# Mutating a minibinder against an Actinomycetota nucleotidyltransferase

The target is a nucleotidyltransferase from Actinomycetota, possibly a single domain of it.

Target sequence: MADIERVYRQIAQIAEKEGAQRVILFGSRARGTNLPKSDIDIAVEGCPHPEAFEDAVQNDLWSLLMVDVVNLDETVSPALRAEIERDGRVLYEKAR

Starting binder sequence: SKLRKEIDELLALLYKKIEGLSEFLKRRARRLASILANMAKRAFAEYEAVPKSKRRRVRRRLEDIKADVENLIRQVEAQ

This is the structural model for those sequences.
Amino acid sequence: MADIERVYRQIAQIAEKEGAQRVILFGSRARGTNLPKSDIDIAVEGCPHPEAFEDAVQNDLWSLLMVDVVNLDETVSPALRAEIERDGRVLYEKAR
Amino acid sequence: SKLRKEIDELLALLYKKIEGLSEFLKRRARRLASILANMAKRAFAEYEAVPKSKRRRVRRRLEDIKADVENLIRQVEAQ
């Protein structure tokens, strides 16, 4: 059975291909309070082409779920940054 | 074979259920279903082409494809 963890692995693979530094799951899925249909909330950092990354996660995942992408390299409210820092689960981090 | 018939029937069921989705979700689900159908088609052809000693690996791939079709059906039903 395919599951949400497979989708997270696909997101990590896309992040690697697109050259992102880090991708963080946040929101209800990171807290474990999500409904089955809840969106997948992710934050991306250090991505050279964030629009290409977003296109790939919207179209190339093995899921009908919607993905909300926050680009941490842009202006992000302090409340949203705090949420990501508080709840975030790292899905991908580039090896050094 | 039995596995081929099962996968073909599941794909047919999947395409039927996709027709009940909104146009946005329909397009996305059809793309995923097409990928699965093509993967199955290639794996069926490989199964017939390889020596019997290699058929276990191809059969396992077919079983994985079947599971993915079943999962996509469940995703469509949850909409």

Every structure here is predicted, and every binding outcome is computed from those structures rather than measured.

1. Imagine a binder that differs from the starting sequence only by R31G, N71L and A78L. Binder Arg31 forms a salt bridge with target Asp60 and a hydrogen bond to the backbone of target Asn59. Binder Asn71 only grazes target Met1 and Trp62, and binder Ala78 makes a backbone hydrogen bond to target Lys37. How would the predicted affinity compare?

Prediction: Much higher, and this variant becomes the parent sequence. Gly31 has no stable contact, but Leu71 packs against target Asp3 and Trp62, and Leu78 against target Pro36 and Lys37. Binder Asp68 also gains a hydrogen bond to target Trp62. Added nonpolar packing probably outweighs the lost salt bridge, though the trial cannot credit any one mutation.

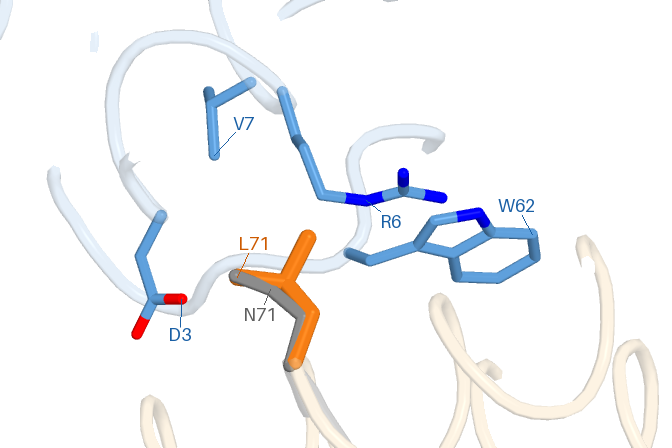
Close-up of N71L near target Asp3, Arg6, Val7 and Trp62, with the old side chain gray, the new one orange and target residues blue. These views use one predicted model apiece and draw its polar contacts as dashes; some don't hold up in repeat predictions, and the text doesn't count them.

2. In the parent sequence, Ile35 on helix 2 rests against target Trp62, and Gln75 on helix 3 hydrogen-bonds to target Ser63. What is the effect of I35A and Q75M on modelled binding?

Prediction: Positive. This clear gain is carried forward, so the parent sequence now holds the mutations of trials 1 and 2. Ala35 still touches target Trp62, Met75 packs on target Ser63 and Leu65, and helix 3 picks up contacts with target Arg6 and Gln10. The smaller alanine may let the helices settle closer, and flexible methionine may suit the target's partly nonpolar loop.

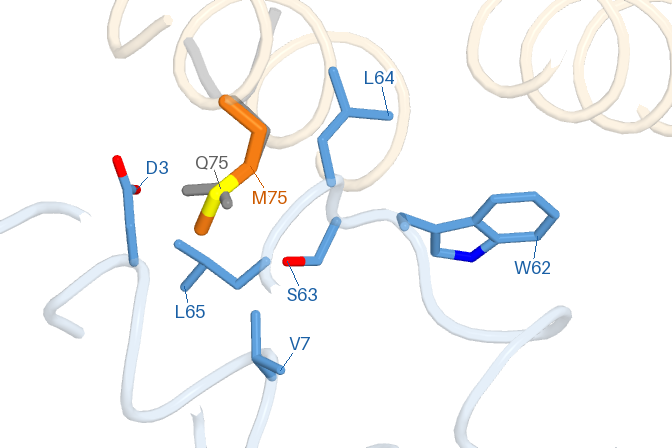
Close-up of Q75M with target Trp62, Ser63, Leu64 and Leu65.

3. Binder Leu32 lies against target Trp62, while binder Arg74 forms a salt bridge with target Asp3. Are L32F and R74Y together harmful or helpful to the modelled complex?

Prediction: Very harmful, so the parent sequence stands. Phe32 reaches target Leu64 as well as Trp62, and Tyr74 still touches target Asp3, but without a charge to pair with it. Binder Arg28 also loses its hydrogen bond to the target backbone. The extra aromatic packing apparently cannot repay these polar losses.

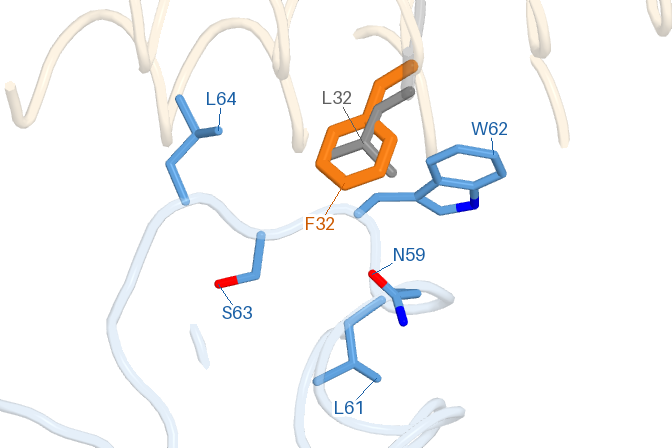
Close-up of L32F with target Leu61, Trp62 and Leu64.

4. Binder Asp64 makes a backbone hydrogen bond to target Arg6. Binder Asp68 forms a salt bridge with that arginine and hydrogen-bonds to target Gln10 and Trp62. How do D64R and D68N change predicted binding?

Prediction: They erode it severely, and neither is kept. The model cannot place this variant reliably, so its contacts are unknown. Removing two negative charges and adding a positive one near target Arg6 probably turns attraction into repulsion.

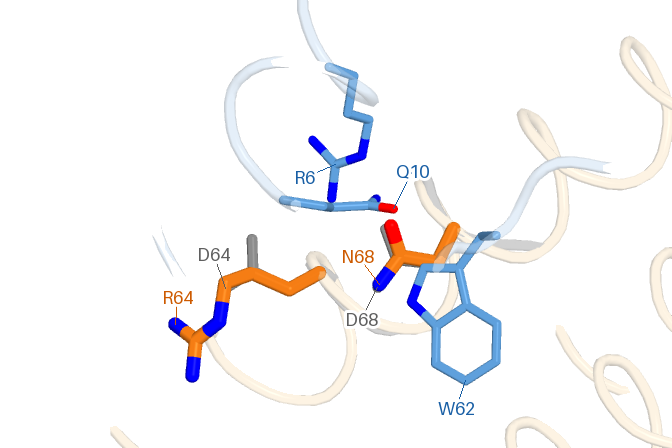
Overlay of D64R and D68N with target Arg6, Gln10 and Trp62.

5. Three binder leucines touch the target: Leu36 at Trp62, Leu71 at Asp3, Arg6, Val7 and Trp62, and Leu78 at Pro36 and Lys37. Suppose the budget covers only variants predicted to bind better. Does the combination of L36Q, L71Y and L78N qualify?

Prediction: It doesn't; binding goes down sharply. No trustworthy arrangement of the complex emerges. Two nonpolar contacts become polar amides, and tyrosine may be too large for the space Leu71 fills. Any of the three could be responsible.

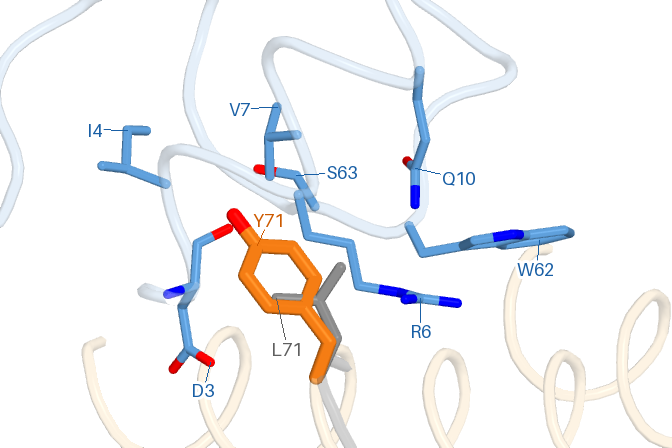
Overlay of L71Y with target Asp3, Arg6, Val7 and Trp62.

6. Picture the parent sequence with only L71E and M75Q changed. Binder Leu71 sits between the target's first helix and its Trp62, and binder Met75 covers target Ser63 and Leu65. How would the computed affinity compare?

Prediction: Far lower, and the variant is dropped. Its position on the target is uncertain. Glutamine already occupied position 75 in trial 1, so suspicion leans toward Glu71, which would bring a negative charge near target Asp3 and the nonpolar Val7.

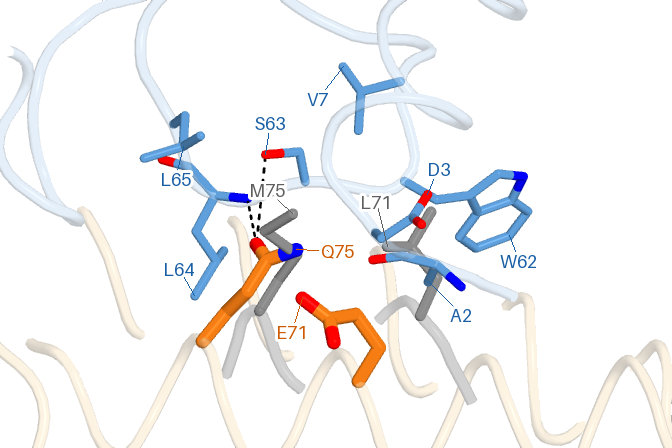
Close-up of L71E and M75Q with target Asp3, Val7, Trp62 and Ser63.

7. Binder Ala35 touches target Trp62, binder Asp64 bonds through the backbone to target Arg6, and binder Leu78 leans on target Pro36 and Lys37. What is the modelled effect of A35S, D64A and L78A on binding?

Prediction: Strongly negative, leaving the parent sequence unchanged. With no dependable structure, the cause can only be inferred. Serine puts a hydroxyl beside the target's tryptophan ring, Ala64 removes a charge near its arginine, and Ala78 gives up most of leucine's packing surface.

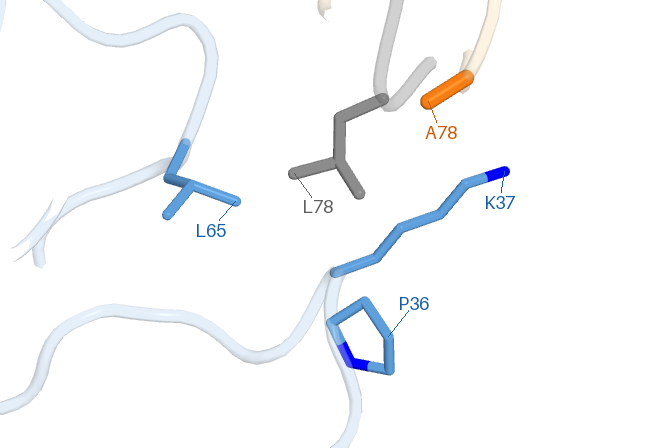
Close-up of L78A with target Pro36, Lys37 and Leu65.

8. Binder Met39 packs against target Trp62, and binder Ala67 just brushes target Arg6. Do M39K and A67Q help or harm the modelled complex?

Prediction: Neither; they are roughly neutral and are not carried forward. Lys39 still lies against target Trp62, presumably using its hydrocarbon stem as methionine would. Gln67 gains a hydrogen bond to target Arg6, while binder Arg28 loses its bond to the backbone of target Leu64. These changes may cancel.

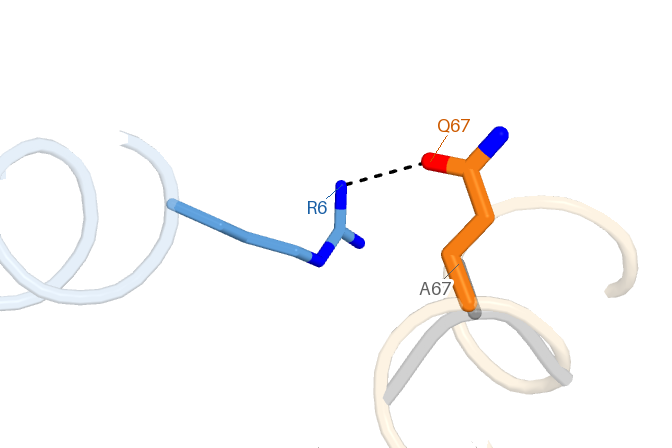
Close-up of A67Q with target Arg6.

9. On the binder's helix 2, Arg28 packs on target Leu64 and hydrogen-bonds to its backbone, and Ala35 meets target Trp62. Briefly, what do R28Y and A35L do to predicted binding?

Prediction: They erode it badly, so both are discarded. The model finds no convincing placement. Tyrosine probably cannot reproduce arginine's reach to the target backbone. Leu35 may also crowd the interface, although the earlier designs accommodated isoleucine there.

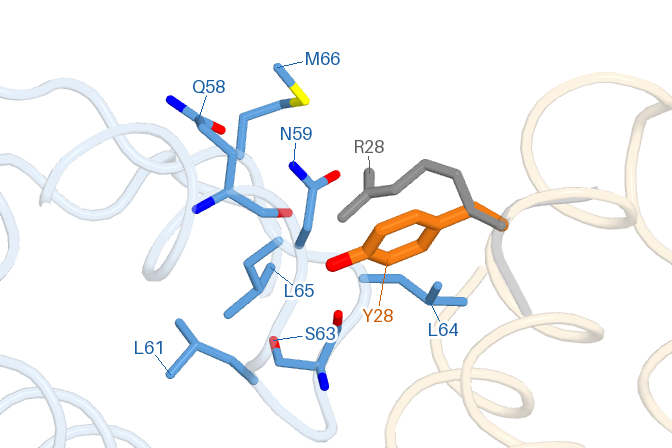
Overlay of R28Y with target Ser63, Leu64, Leu65 and Met66.

10. Binder Met75 rests on target Ser63 and Leu65, and its neighbor Val76 makes only glancing contact with target Leu64. If only predicted improvements are worth making, does M75D with V76I qualify?

Prediction: It doesn't; binding falls steeply. Asp75 hydrogen-bonds to target Ser63 and the backbone of target Leu64 but no longer covers target Leu65, while Ile76 stays peripheral. Binder Arg28 loses its hydrogen bond, and binder Leu78 lets go of target Lys37. The new bonds probably fail to offset the lost packing and the cost of stripping water from a carboxylate.

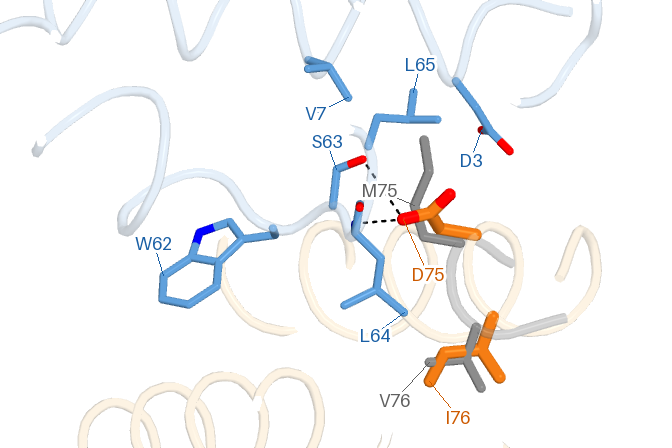
Close-up of M75D and V76I with target Ser63, Leu64 and Leu65.

11. Consider a variant carrying just L32Y and D68W. Binder Leu32 touches target Trp62, and binder Asp68 ties together target Arg6, Gln10 and Trp62. How would its predicted affinity compare with that of the parent sequence?

Prediction: Much lower, so it is set aside. Tyr32 hydrogen-bonds to the backbone of target Leu61, and Trp68 spreads over target Arg6, Val7, Gln10 and Trp62. Yet the polar bonds at position 68 vanish, and binder Arg28 leaves target Leu64. Even with binder Asp64 taking over the salt bridge to target Arg6, broad aromatic contact seems a poor substitute for the original fit.

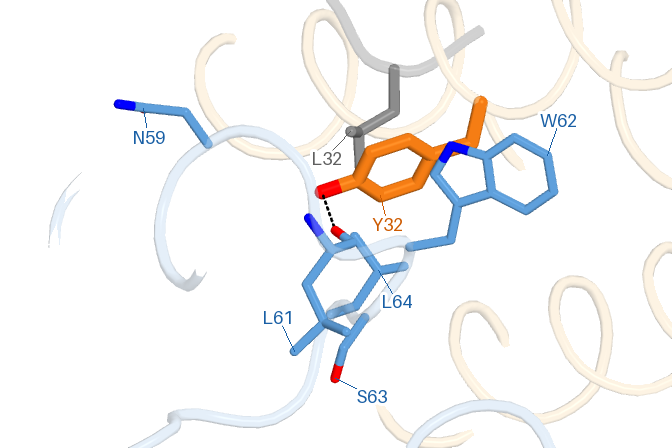
Close-up of L32Y with target Leu61, Trp62 and Leu64.

12. Binder Leu36 and Leu71 both press on target Trp62, with Leu71 also reaching the target's first helix, where binder Arg74 pairs with target Asp3. What effect do L36F, L71T and R74Y have on computed binding?

Prediction: A large negative one, and none is retained. The complex is too uncertain to inspect. Threonine is probably too short and polar to replace Leu71, Tyr74 cannot form the salt bridge, and Phe36 may add crowding.

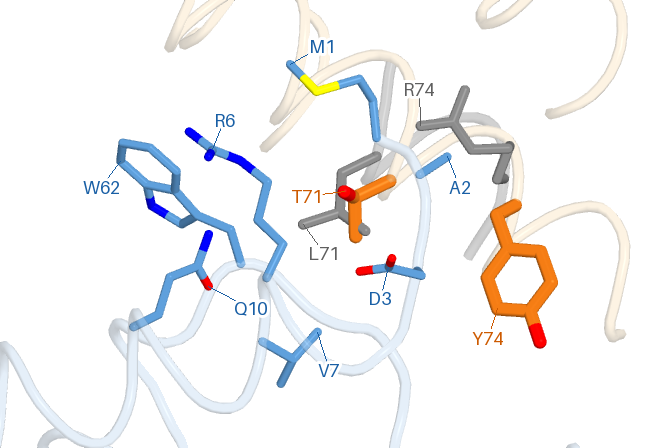
Close-up of L71T and R74Y with target Asp3, Arg6, Val7 and Trp62.

13. Binder Leu71 nestles against target Val7 and Trp62, and binder Met75 against target Ser63 and Leu65. Is exchanging these side chains, through L71M and M75L, harmful or helpful in the model?

Prediction: Very harmful, and the parent sequence stays. No reliable binding mode appears, although the amino acid composition is identical. This suggests that shape matters as well as hydrophobicity, since leucine is branched while methionine is longer and more flexible.

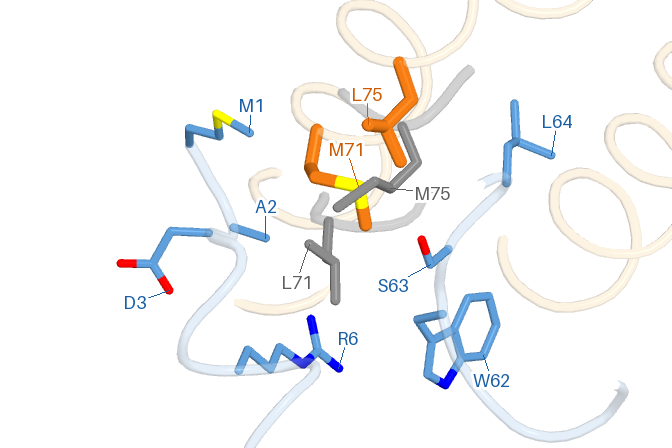
Close-up of L71M and M75L with target Asp3, Arg6, Trp62 and Ser63.

14. Binder Asp68 bonds with target Arg6, Gln10 and Trp62, while binder Met75 lies along target Ser63 and Leu65. In short, how do D68W and M75I alter modelled binding?

Prediction: They weaken it greatly and are not adopted. The variant's placement is unresolved. Tryptophan again removes the carboxylate facing target Arg6, and isoleucine, which branches close to the backbone, may lack methionine's reach.

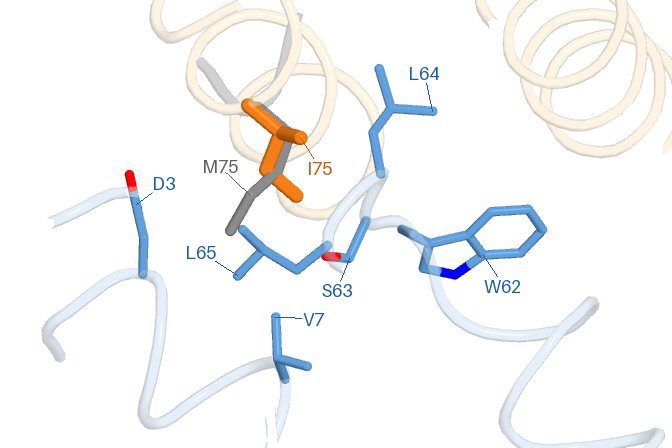
Overlay of M75I with target Trp62, Ser63, Leu64 and Leu65.

15. Binder Arg74 pairs with target Asp3, and the adjacent Met75 contacts target Ser63 and Leu65. With funds only for predicted gains in binding, would R74H with M75I make the cut?

Prediction: It wouldn't; binding drops a long way. The model settles on no credible complex. Histidine is shorter than arginine and mostly uncharged at neutral pH, so the salt bridge is probably lost. Ile75 features in a second large decline, but again not alone.

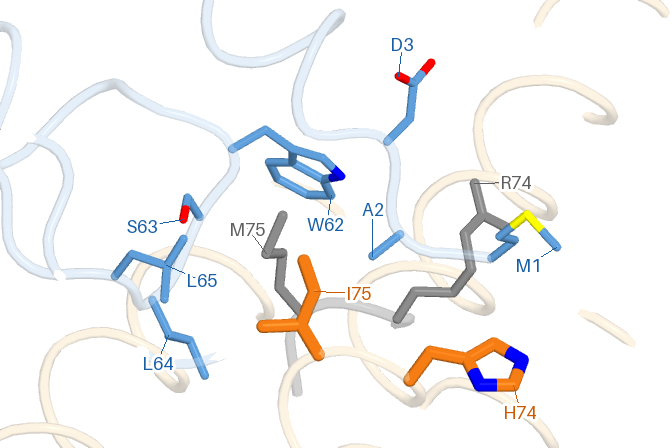
Close-up of R74H and M75I with target Asp3, Ser63 and Leu65.

16. Imagine changing only L71M and R74K. Binder Leu71 packs on target Asp3, Arg6, Val7 and Trp62, and binder Arg74 makes its salt bridge to target Asp3. How would the expected affinity compare?

Prediction: Far lower, so the parent sequence holds. Met71 merely skims target Met1 and Ala2, and Lys74 finds no lasting partner. Binder Phe24 now meets target Met66, while binder Ala29 and Ala35 lose contacts, which suggests the binder has shifted. Keeping hydrophobicity and charge is apparently not enough to hold the target's first helix.

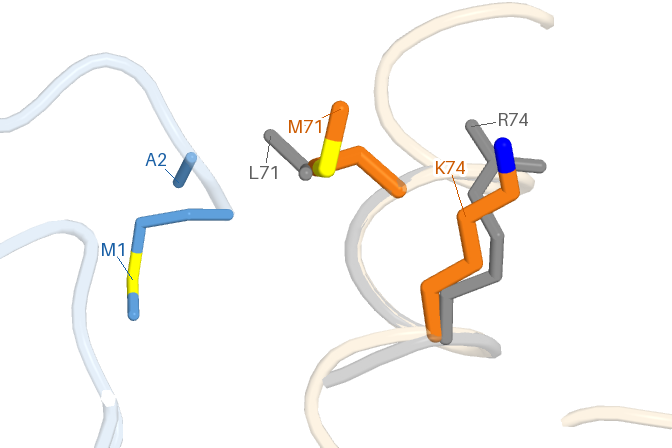
Overlay of L71M and R74K with target Met1 and Ala2.

17. Binder Arg28 hydrogen-bonds to the backbone of target Leu64, and binder Arg74 engages target Asp3. What is the predicted effect of R28Q and R74K on binding?

Prediction: Negative, by a wide margin, and neither is kept. The model gives no firm arrangement to examine. Both replacements are shorter and lack arginine's flat guanidinium group, which can donate several hydrogen bonds, so two separate anchors may loosen at once.

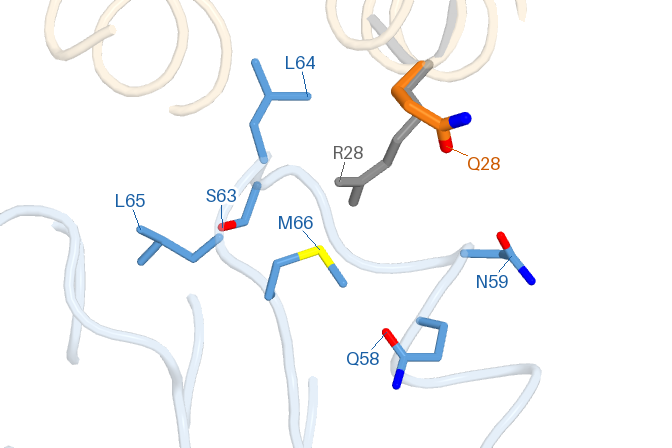
Overlay of R28Q with target Ser63, Leu64 and Leu65.

18. Binder Arg28 holds target Leu64, binder Asp64 and Asp68 both meet target Arg6, and Asp68 also bonds to target Gln10 and Trp62. Are R28F, D64Q and D68Q helpful or harmful to the modelled complex?

Prediction: Severely harmful, so they are rejected. The binder cannot be positioned with confidence. Phenylalanine's side chain offers no hydrogen bond donor, and the glutamines cannot form salt bridges. As in trial 4, neutral amides seem unable to supply the charge that suits target Arg6.

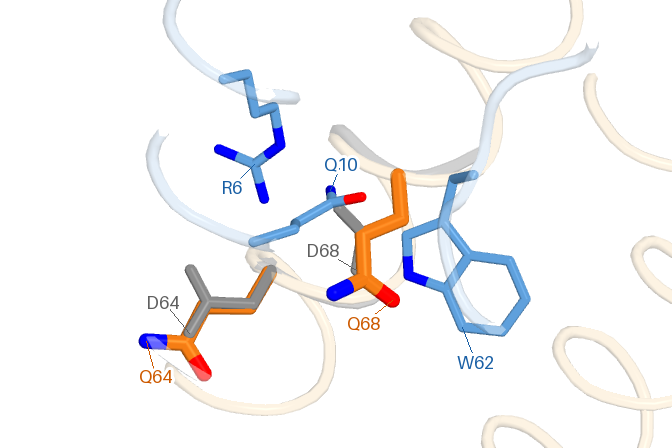
Overlay of D64Q and D68Q with target Arg6, Gln10 and Trp62.

The best design overall comes from trial 2 and carries R31G, I35A, N71L, Q75M and A78L. It is predicted to bind far better than the starting binder, with a confidently modelled interface.

Final binder sequence: SKLRKEIDELLALLYKKIEGLSEFLKRRARGLASALANMAKRAFAEYEAVPKSKRRRVRRRLEDIKADVELLIRMVELQ

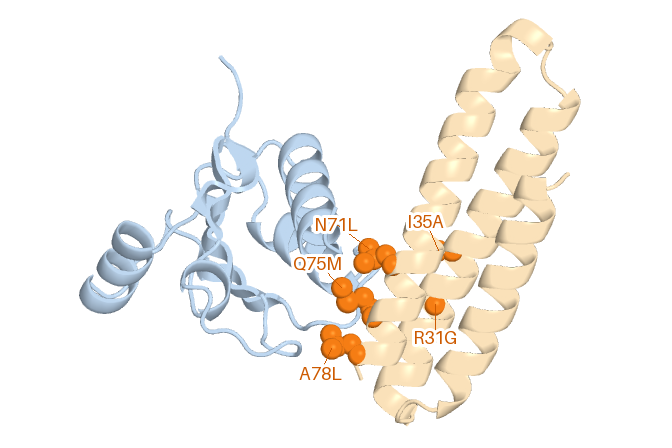
The whole final complex, with the target pale blue, the binder pale orange and the side chains that differ from the start as orange spheres.

The predictions favor a binder that surrounds target Trp62 with closely fitting aliphatic side chains: Leu32, Ala35, Leu36 and Leu71. Binder position 39 joins them but appears to accept lysine as well as methionine. Further along helix 3, the favored residues are methionine at 75, for target Ser63 and Leu65, and leucine at 78, for target Pro36 and Lys37.

Around this core, the models prefer aspartate at binder position 68 for target Arg6, Gln10 and Trp62, with Asp64 nearby. They also prefer arginine at 74 for target Asp3 and at 28 for the backbone of target Leu64. The starting salt bridge to target Asp60 looks dispensable.

The predictions argue against aromatic replacements at these positions, polar residues at 71 or 75, and loss of the acidic pair facing target Arg6. Even conservative substitutions at 71, 74 and 75 are disfavored. Because every trial changes several residues, these preferences are inferences from combinations of mutations.